A tryptophan set in a loop is the most distinctive landmark of this site, which lies on a CS domain-containing protein from Cladocopium goreaui. The binder is a nanobody. Every structure and outcome here comes from computational prediction, with nothing measured in a lab.

Target sequence: MRTEVFVPITDDVQAKDVTVDIRRSHLSVRVKDQLPLEGQLWKDIRADESGWLIDKEANQRCIIVTLIKRDAGRL

Starting nanobody: QVQLVESGGSLVQPGGSLRLSCAASGRASSISSMGWFRQAPGKEREFVAAIVLSVGFTNYADSAKGRFTLSRDNTKNTVYLQMNSLKPDDTAVYYCAAILGPVIVRDEEFYDYWGQGTQVTVSS

Co-folded model of the target and the binder:
Amino acid sequence: MRTEVFVPITDDVQAKDVTVDIRRSHLSVRVKDQLPLEGQLWKDIRADESGWLIDKEANQRCIIVTLIKRDAGRL
Amino acid sequence: QVQLVESGGSLVQPGGSLRLSCAASGRASSISSMGWFRQAPGKEREFVAAIVLSVGFTNYADSAKGRFTLSRDNTKNTVYLQMNSLKPDDTAVYYCAAILGPVIVRDEEFYDYWGQGTQVTVSS
């Protein structure tokens, strides 16, 4: 019950340049003065189990946000 | 607004190849990422691949890695999914999807625009 968001960044972007706001129904990612992702989530997130880091994915430096989705119960 | 139109779905034999296209129209310049999802009969829709149009960064589901290649033509607002070494398990309706932000998300719930789908059938 998890998903990942990949935000490609240039090599000069450091963690101090990044603000990630993960809430129950909201996600935003800010890089310096830009806001590549802002939005209401359609499903609830376990914000206390979600997080982010900077790493490489497919040889591309990214902010990688891991979102842990809450169980919806029966489908 | 943005319209996405898929094409290229067909019946192919196992081991064959197929190229899907998705053209964006309308306010297509506002789209920063495009991708493909698929839904097989009786299964949930699943992520296949997506690309950040400005930089060409791509991400693939494990089931697609090594066999599928996603590419773009920004002058036509079009992305292409080249599918090689097709297997019966690849049989599905393939949907094009898009996000305004320059990000890749594997969860379909983050995609604002969707095409109608194109059927791919891999059968002997």
């Amino acid at each position: 019950m998890r998903t990942e968001v990949f935000v490609p960044i240039t090599d000069d972007v450091q963690a101090k340049d990044v603000t990630v706001d993960i809430r129950r129904s909201h996600l935003s990612v800010r890089v310096k003065d830009q806001l590549p992702l802002e939005g209401q989530l359609w499903k609830d997130i376990r914000a206390d189990e979600s997080g982010w880091l900077i790493d490489k994915e497919a040889n591309q430096r990214c902010i990688i946000v891991t979102l842990i989705k809450r169980d919806a119960g029966r489908l | 607004q943005v319209q996405l139109v898929e094409s290229g779905g067909s019946l192919v034999q196992p081991g064959g190849s197929l190229r899907l296209s998705c053209a964006a129209s309308g306010r297509a310049s506002s789209i920063s990422s495009m991708g493909w999802f698929r839904q097989a009969p009786g299964k949930e829709r699943e992520f296949v691949a997506a690309i950040v149009l400005s930089v060409g960064f791509t991400n693939y589901a494990d089931s697609a890695k090594g066999r599928f290649t996603l590419s773009r033509d920004n002058t036509k607002n079009t992305v292409y999914l080249q599918m090689n070494s097709l297997k019966p398990d690849d049989t599905a309706v393939y949907y094009c999807a898009a996000i305004l932000g320059p990000v890749i998300v594997r969860d379909e719930e983050f995609y604002d625009y969707w095409g109608q789908g194109t059927q791919v059938t891999v059968s002997s």

Numbering runs sequentially along each chain, without an antibody scheme. The nanobody's CDR3 loop pairs backbone to backbone with the target strand carrying E4 and F6, and reaches that tryptophan, W42. Its CDR2 loop sits against the target's F6, P8 and E57. Each mutant is built on, and compared with, the current lead, which at first is the starting nanobody.

In CDR3, V105 rests on the target's V5 and E109 on its W42. Do V105→E and E109→Y together make the binder less effective? Yes, far less, by prediction. No reliable binding pose emerges. A charge against the greasy V5 may be costly, but the tyrosine could share the blame.

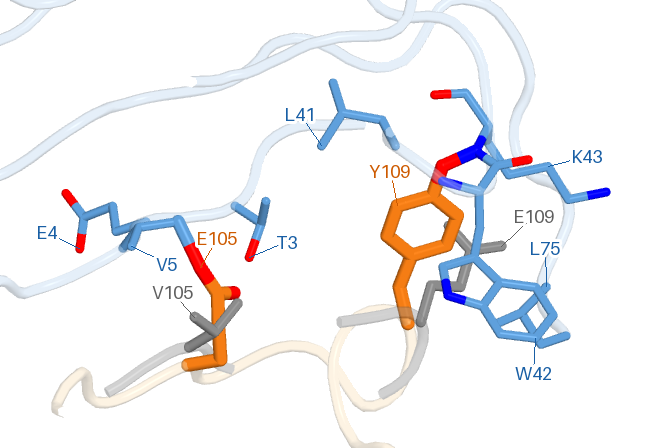
The E109→Y and V105→E substitutions near the target's E4, V5 and W42, with old side chains gray, new ones orange and target residues blue. In every panel, a dashed line is a polar contact in that particular model; only those that persist from model to model count as bonds in the text.

P102, also in CDR3, lies against the target's P36. Is the P102→M mutant a stronger binder than the current lead, or a weaker one? A weaker one, in the model, which cannot place it with confidence. Proline restricts the backbone, so a flexible methionine may leave the loop less ready to fit.

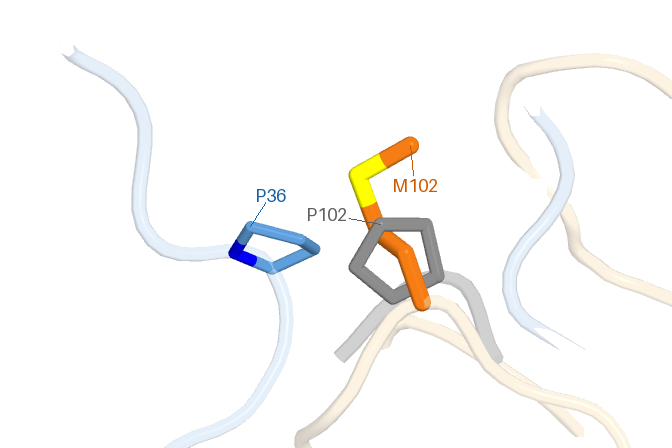
P102→M beside the target's P36.

The binder's F57, in CDR2, contacts the target's F6, P8, E57, Q60 and C62. In CDR3, V103 touches V7, P36 and L37, while I104 packs against F6 and hydrogen-bonds to its backbone. Would F57→T, V103→A and I104→L hurt the grip? Yes, predicted binding weakens sharply, and the pose becomes uncertain. Shrinking two well-packed side chains probably removes useful surface, though the three effects cannot be separated.

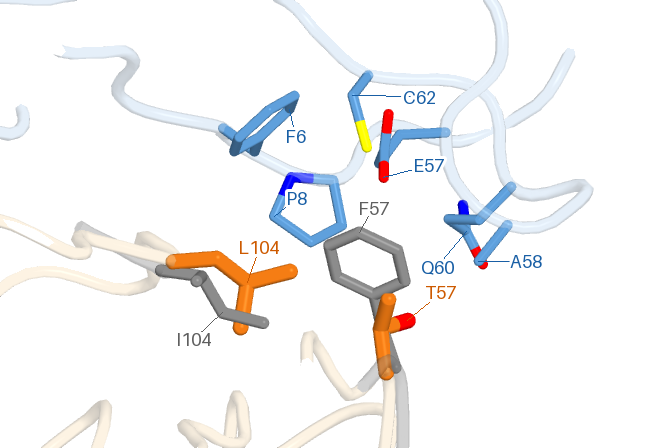
F57→T and I104→L among the target's F6, P8, E57, Q60 and C62.

F110, in CDR3, nestles among the target's L41, W42 and L67. Should a mutant pairing F110→M with P102→F, at the P36 contact, be a priority to make? No, expected binding falls steeply. No dependable pose is found. Losing the proline was already unfavorable, and methionine may fill the hydrophobic patch less well than a ring.

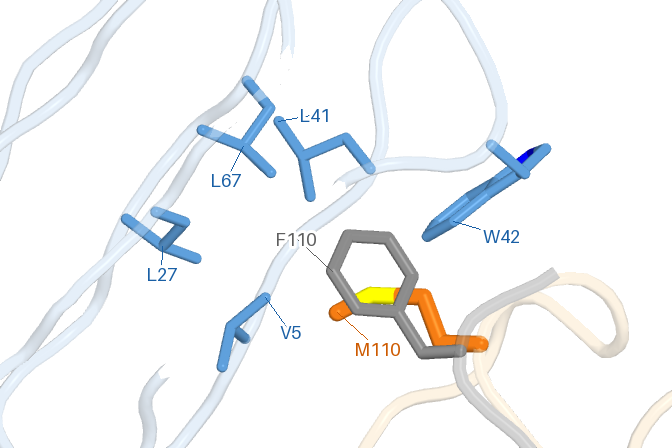
F110→M near the target's V5, L41, W42 and L67.

In CDR3, G101 only grazes the target's P36, while D107 contacts T3 and forms a salt bridge with K69. Do G101→R and D107→E, with F57→K at the broad CDR2 contact, damage the interface? Yes, modelled binding suffers badly, with no convincing placement. Lysine in place of a well-packed ring is a plausible cause, but it is not tested alone.

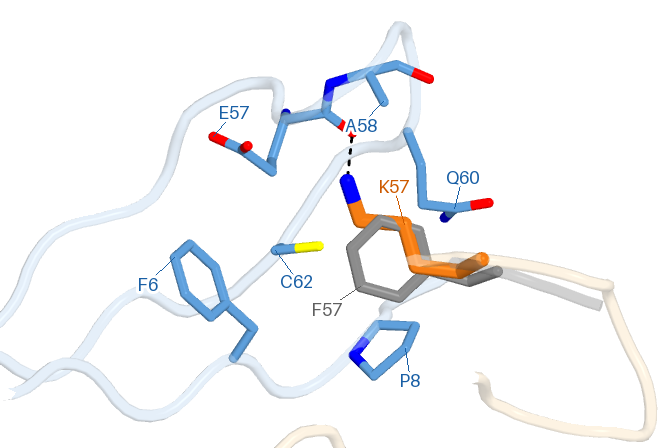
F57→K facing the target's F6, P8, E57, Q60 and C62.

Is there any benefit from F57→W, at the patch around the target's F6 and P8, together with V105→T, against its V5? Yes, a large predicted benefit, and this mutant becomes the current lead. W57 keeps the old ring's partners, adds the target's A58 and hydrogen-bonds to that residue's backbone. T105 still touches V5 and gains a hydrogen bond to the backbone of E4. The binder's F110 also reaches V5, although its V55 loses P8, and its N59 and I104 stop packing on F6. Both substitutions keep a similar shape while adding a polar group, so either or both may explain the gain.

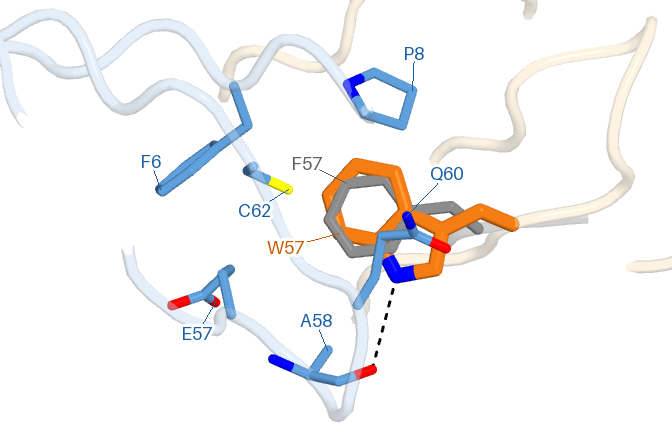
F57→W with the target's F6, P8, E57, A58, Q60 and C62.

S32, in CDR1, has no lasting contact with the target. G101 skims the target's P36, and D107 meets T3 and K69. Do S32→G, G101→W and D107→E make the binder less effective? No, it is predicted to be more effective, and all three pass into the current lead. G32 stays clear of the target, while W101 spreads over P36, L37 and E38. E107 keeps T3 and the K69 salt bridge and now reaches W42, as F110 does too. The binder's E109 gives up salt bridges to K43 and K69. Added packing is a likely reason, with the credit unresolved. D107→E also appeared in a much poorer mutant, a reminder that a group's result says little about each member.

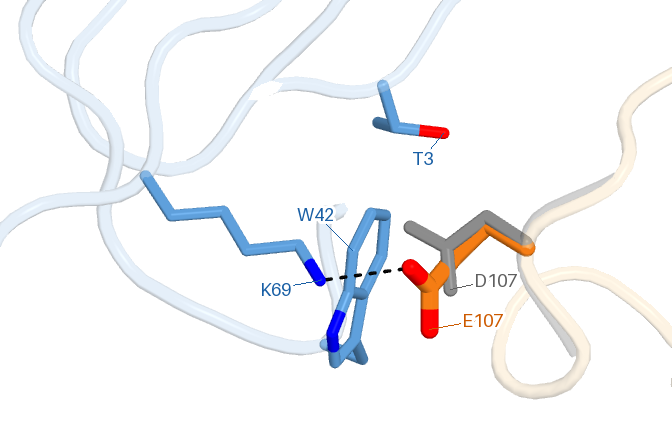
D107→E beside the target's T3, W42 and K69.

I104 bonds to the backbone of the target's F6, T105 holds E4 and V5, and E109 leans on W42. Is a mutant with I104→L, T105→L and E109→R stronger or weaker? Much weaker, the prediction says, and its pose is unresolved. Isoleucine and threonine branch near the backbone and favor strands, so leucines may loosen the pairing. Arginine also brings positive charge near the target's K43 and K69.

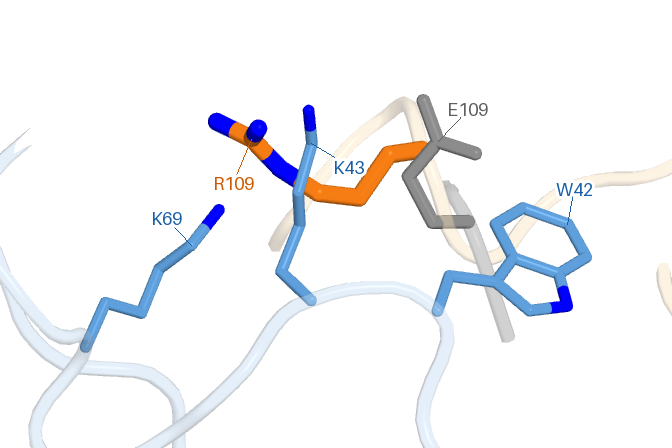
E109→R near the target's W42, K43 and K69.

N59, in CDR2, hydrogen-bonds to the target's E57, and P102 still rests on P36. Would N59→R with P102→A hurt the grip? Yes, computed binding drops greatly. R59 forms a salt bridge with E57 and touches F6, but A102 merely brushes P8 and P36. An attractive new charge pair does not guarantee a better design, and the missing proline may again be responsible.

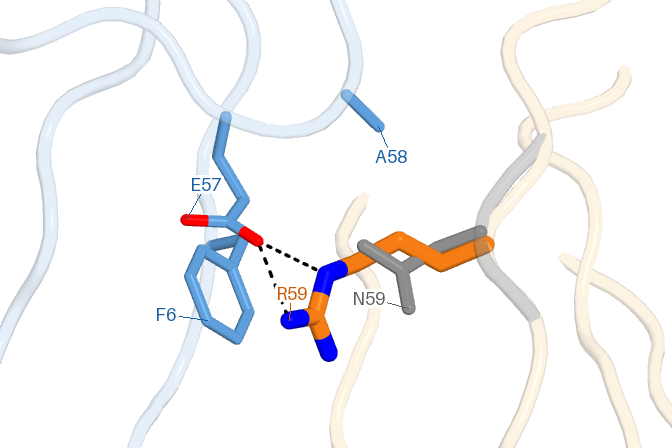
N59→R with the target's F6, E57 and A58.

The binder's N59 bonds to the target's E57, I104 to the F6 backbone, and E109 touches W42. Does combining N59→Y, I104→W and E109→V deserve priority? No, expected binding is far lower. Y59 shifts to A58 and Q60, W104 packs against F6 and E57, and V109 stays on W42. Despite a new salt bridge from the binder's R106 to the target's E57, W57 loses F6, E57 and its bond to A58. The added rings may be crowding it out.

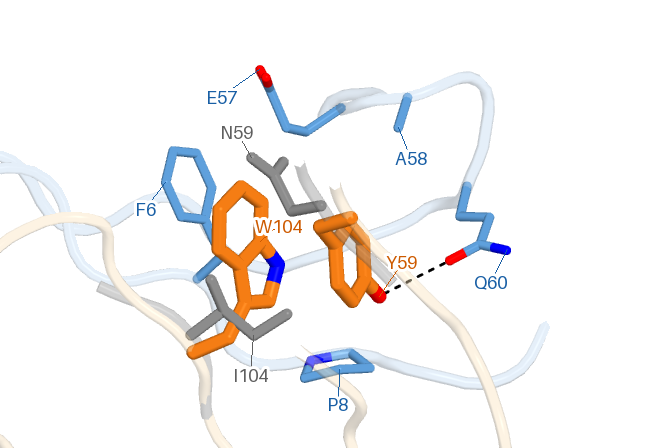
N59→Y and I104→W around the target's F6, E57, A58 and Q60.

E107 touches the target's T3 and W42 and pairs with K69. Does E107→W damage the interface? Yes, binding is predicted to suffer. W107 packs against T3, K43, L67 and K69, and the binder's E109 picks up a salt bridge to K43. However, position 107 loses W42 and its charge pairing, and extra bulk apparently cannot repay that.

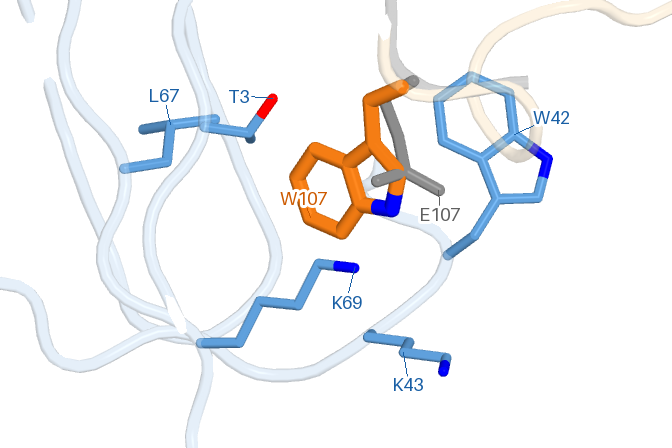
E107→W among the target's T3, W42, K43, L67 and K69.

W57 covers the target patch from F6 to C62, W101 lies across P36, L37 and E38, and E107 meets T3, W42 and K69. Is anything gained from W57→M, W101→P and E107→D? No, the set is a predicted liability. M57 loses F6 and A58, P101 holds only L37, and D107 keeps only the salt bridge. The binder's V55 and I104 regain some packing, but P102 and T105 lose their contacts. The smaller side chains probably leave too much of the site uncovered.

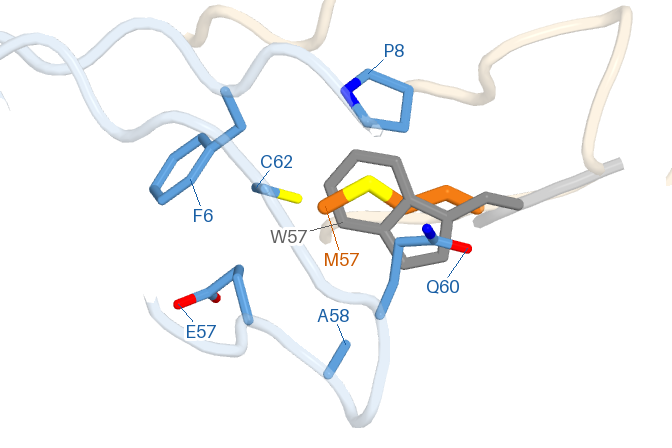
W57→M against the target's F6, P8, E57, A58, Q60 and C62.

V52, in CDR2, sits against the target's P8. Does V52→L reduce the binder's effectiveness? Yes, greatly, in the model. L52 still touches P8 and the binder's I104 regains packing on F6, but W57 loses P8. Even one extra carbon may be enough to disturb the neighboring tryptophan.

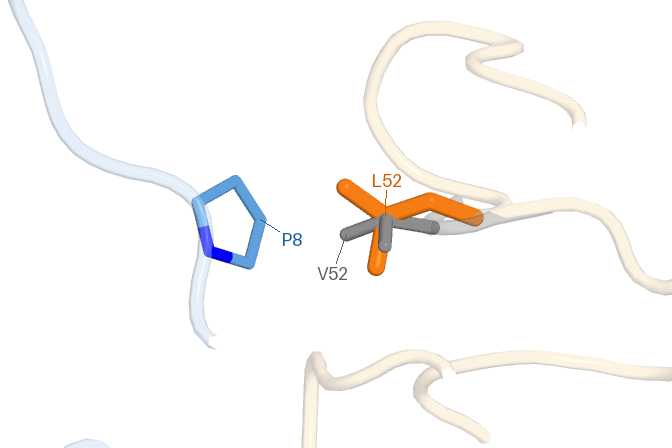
V52→L beside the target's P8.

W57 both packs across the target's F6 and P8 and bonds to the A58 backbone. Does W57→Q give a stronger binder or a weaker one? A far weaker one by prediction, with no trustworthy pose. Glutamine can donate a hydrogen bond too, so this single substitution suggests that the broad aromatic face is what the position needs.

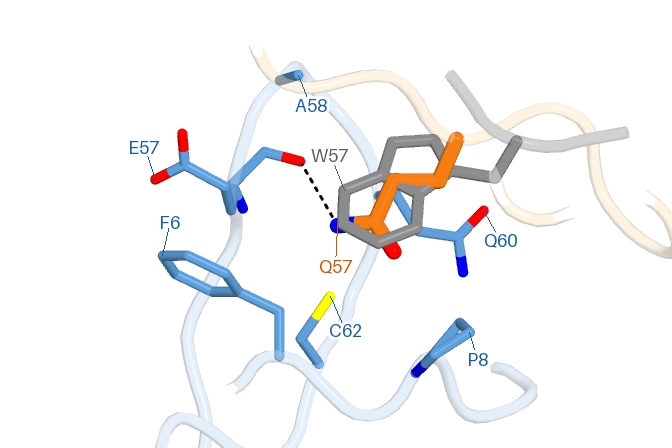
W57→Q near the target's F6, P8, E57, A58, Q60 and C62.

V103 now contacts the target's V5, V7 and L37, and E107 retains T3, W42 and K69. Would V103→F with E107→P loosen the grip? Yes, the modelled loss is large. F103 keeps the same partners, but P107 touches only T3. New contacts from the binder's V55 to P8 and from W101 to the E38 backbone do not compensate. The lost salt bridge and W42 contact are likely contributors, leaving the phenylalanine's own effect unknown.

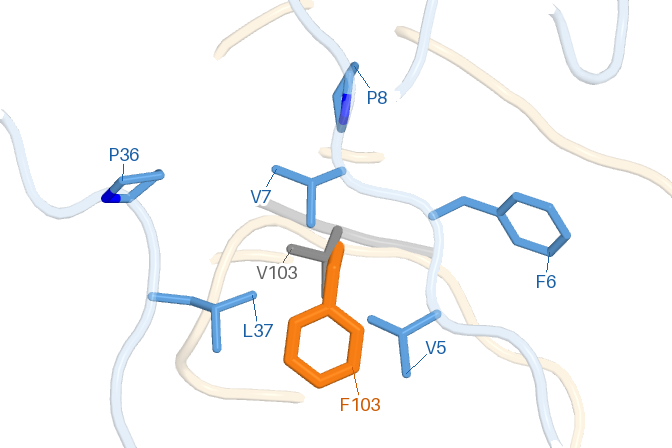
V103→F among the target's V5, V7, P36 and L37.

E109 lies against the target's W42. Is E109→V on its own worth prioritizing? No, predicted binding falls. V109 still touches W42, while the neighboring F110 loses the target's L67. Glutamate may help position this stretch of loop or suit the nearby lysines, though the contacts do not settle why.

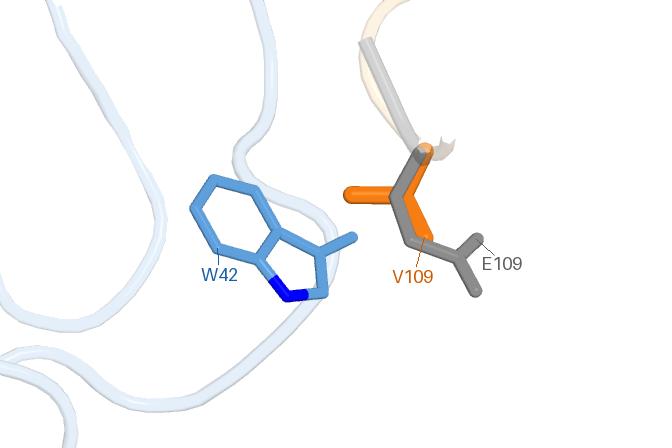
E109→V beside the target's W42.

Does E107→V, replacing the glutamate that meets the target's T3, W42 and K69, harm the interface? Yes, computed binding suffers severely. V107 keeps only T3, the binder's F110 loses V5 and W42, and P102 loses P36. The long acidic side chain seems to help seat the whole loop, which a short, neutral valine cannot do.

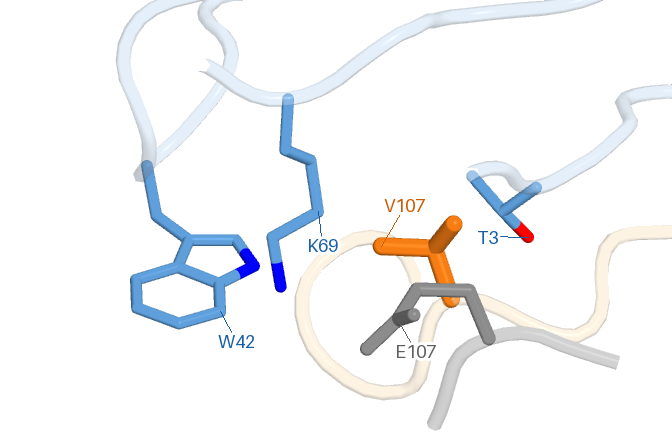
E107→V with the target's T3, W42 and K69.

L100, in CDR3, makes no consistent contact with the target. Does L100→K bring any benefit? Yes, a predicted one, and the mutant becomes the current lead. K100 has no steady partner on the target either, so the contacts do not explain the gain.

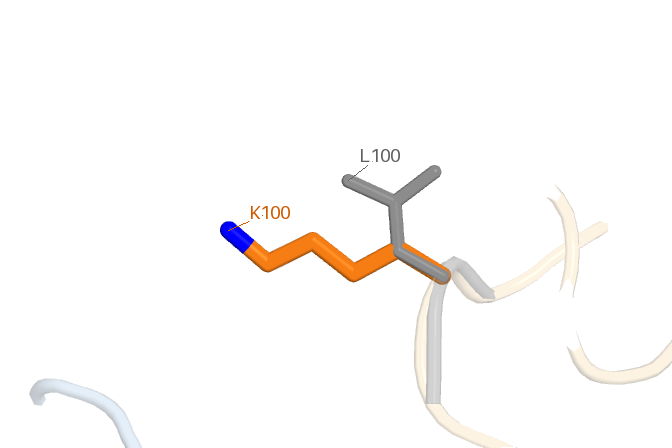
L100→K, with no target residue close enough to be drawn.

That mutant is the best design overall. It carries S32→G, F57→W, L100→K, G101→W, V105→T and D107→E, has a confidently modelled interface, and is predicted to bind far better than the starting nanobody.

Final nanobody: QVQLVESGGSLVQPGGSLRLSCAASGRASSIGSMGWFRQAPGKEREFVAAIVLSVGWTNYADSAKGRFTLSRDNTKNTVYLQMNSLKPDDTAVYYCAAIKWPVITREEEFYDYWGQGTQVTVSS

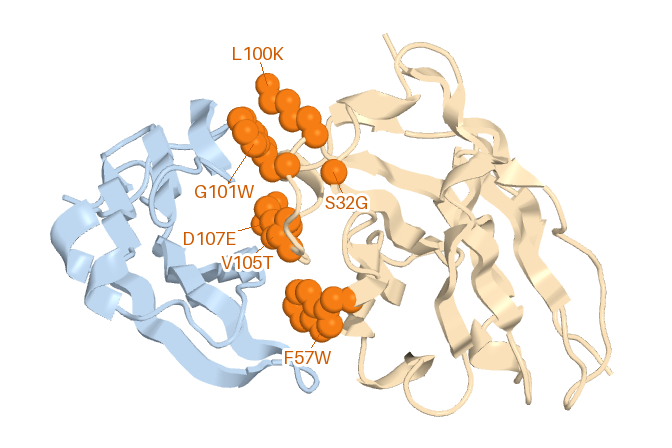
The whole final complex, with the target pale blue, the binder pale orange and side chains that differ from the start as orange spheres.

In CDR2, the predictions favor a large aromatic residue at binder position 57, with tryptophan covering the target's F6 and P8 and bonding to the A58 backbone. Beside it they favor a compact V52, and the best design keeps N59 for its bond to the target's E57.

In CDR3, they favor proline at 102 against the target's P36, and a long acidic residue at 107 that reaches both W42 and K69. Glutamate is preferred to valine at 109, and lysine to leucine at 100. Other features have support only from combined substitutions: tryptophan at 101 over the target's P36 to E38, branched V103, I104 and T105 along its E4 to V7 strand, and F110 in the hydrophobic patch by W42.

The predictions argue against small or flexible replacements at 57, extra bulk around that ring, replacing P102, and removing the charge at 107. Above all, they discourage gaining a new contact at the cost of one that already seats a loop.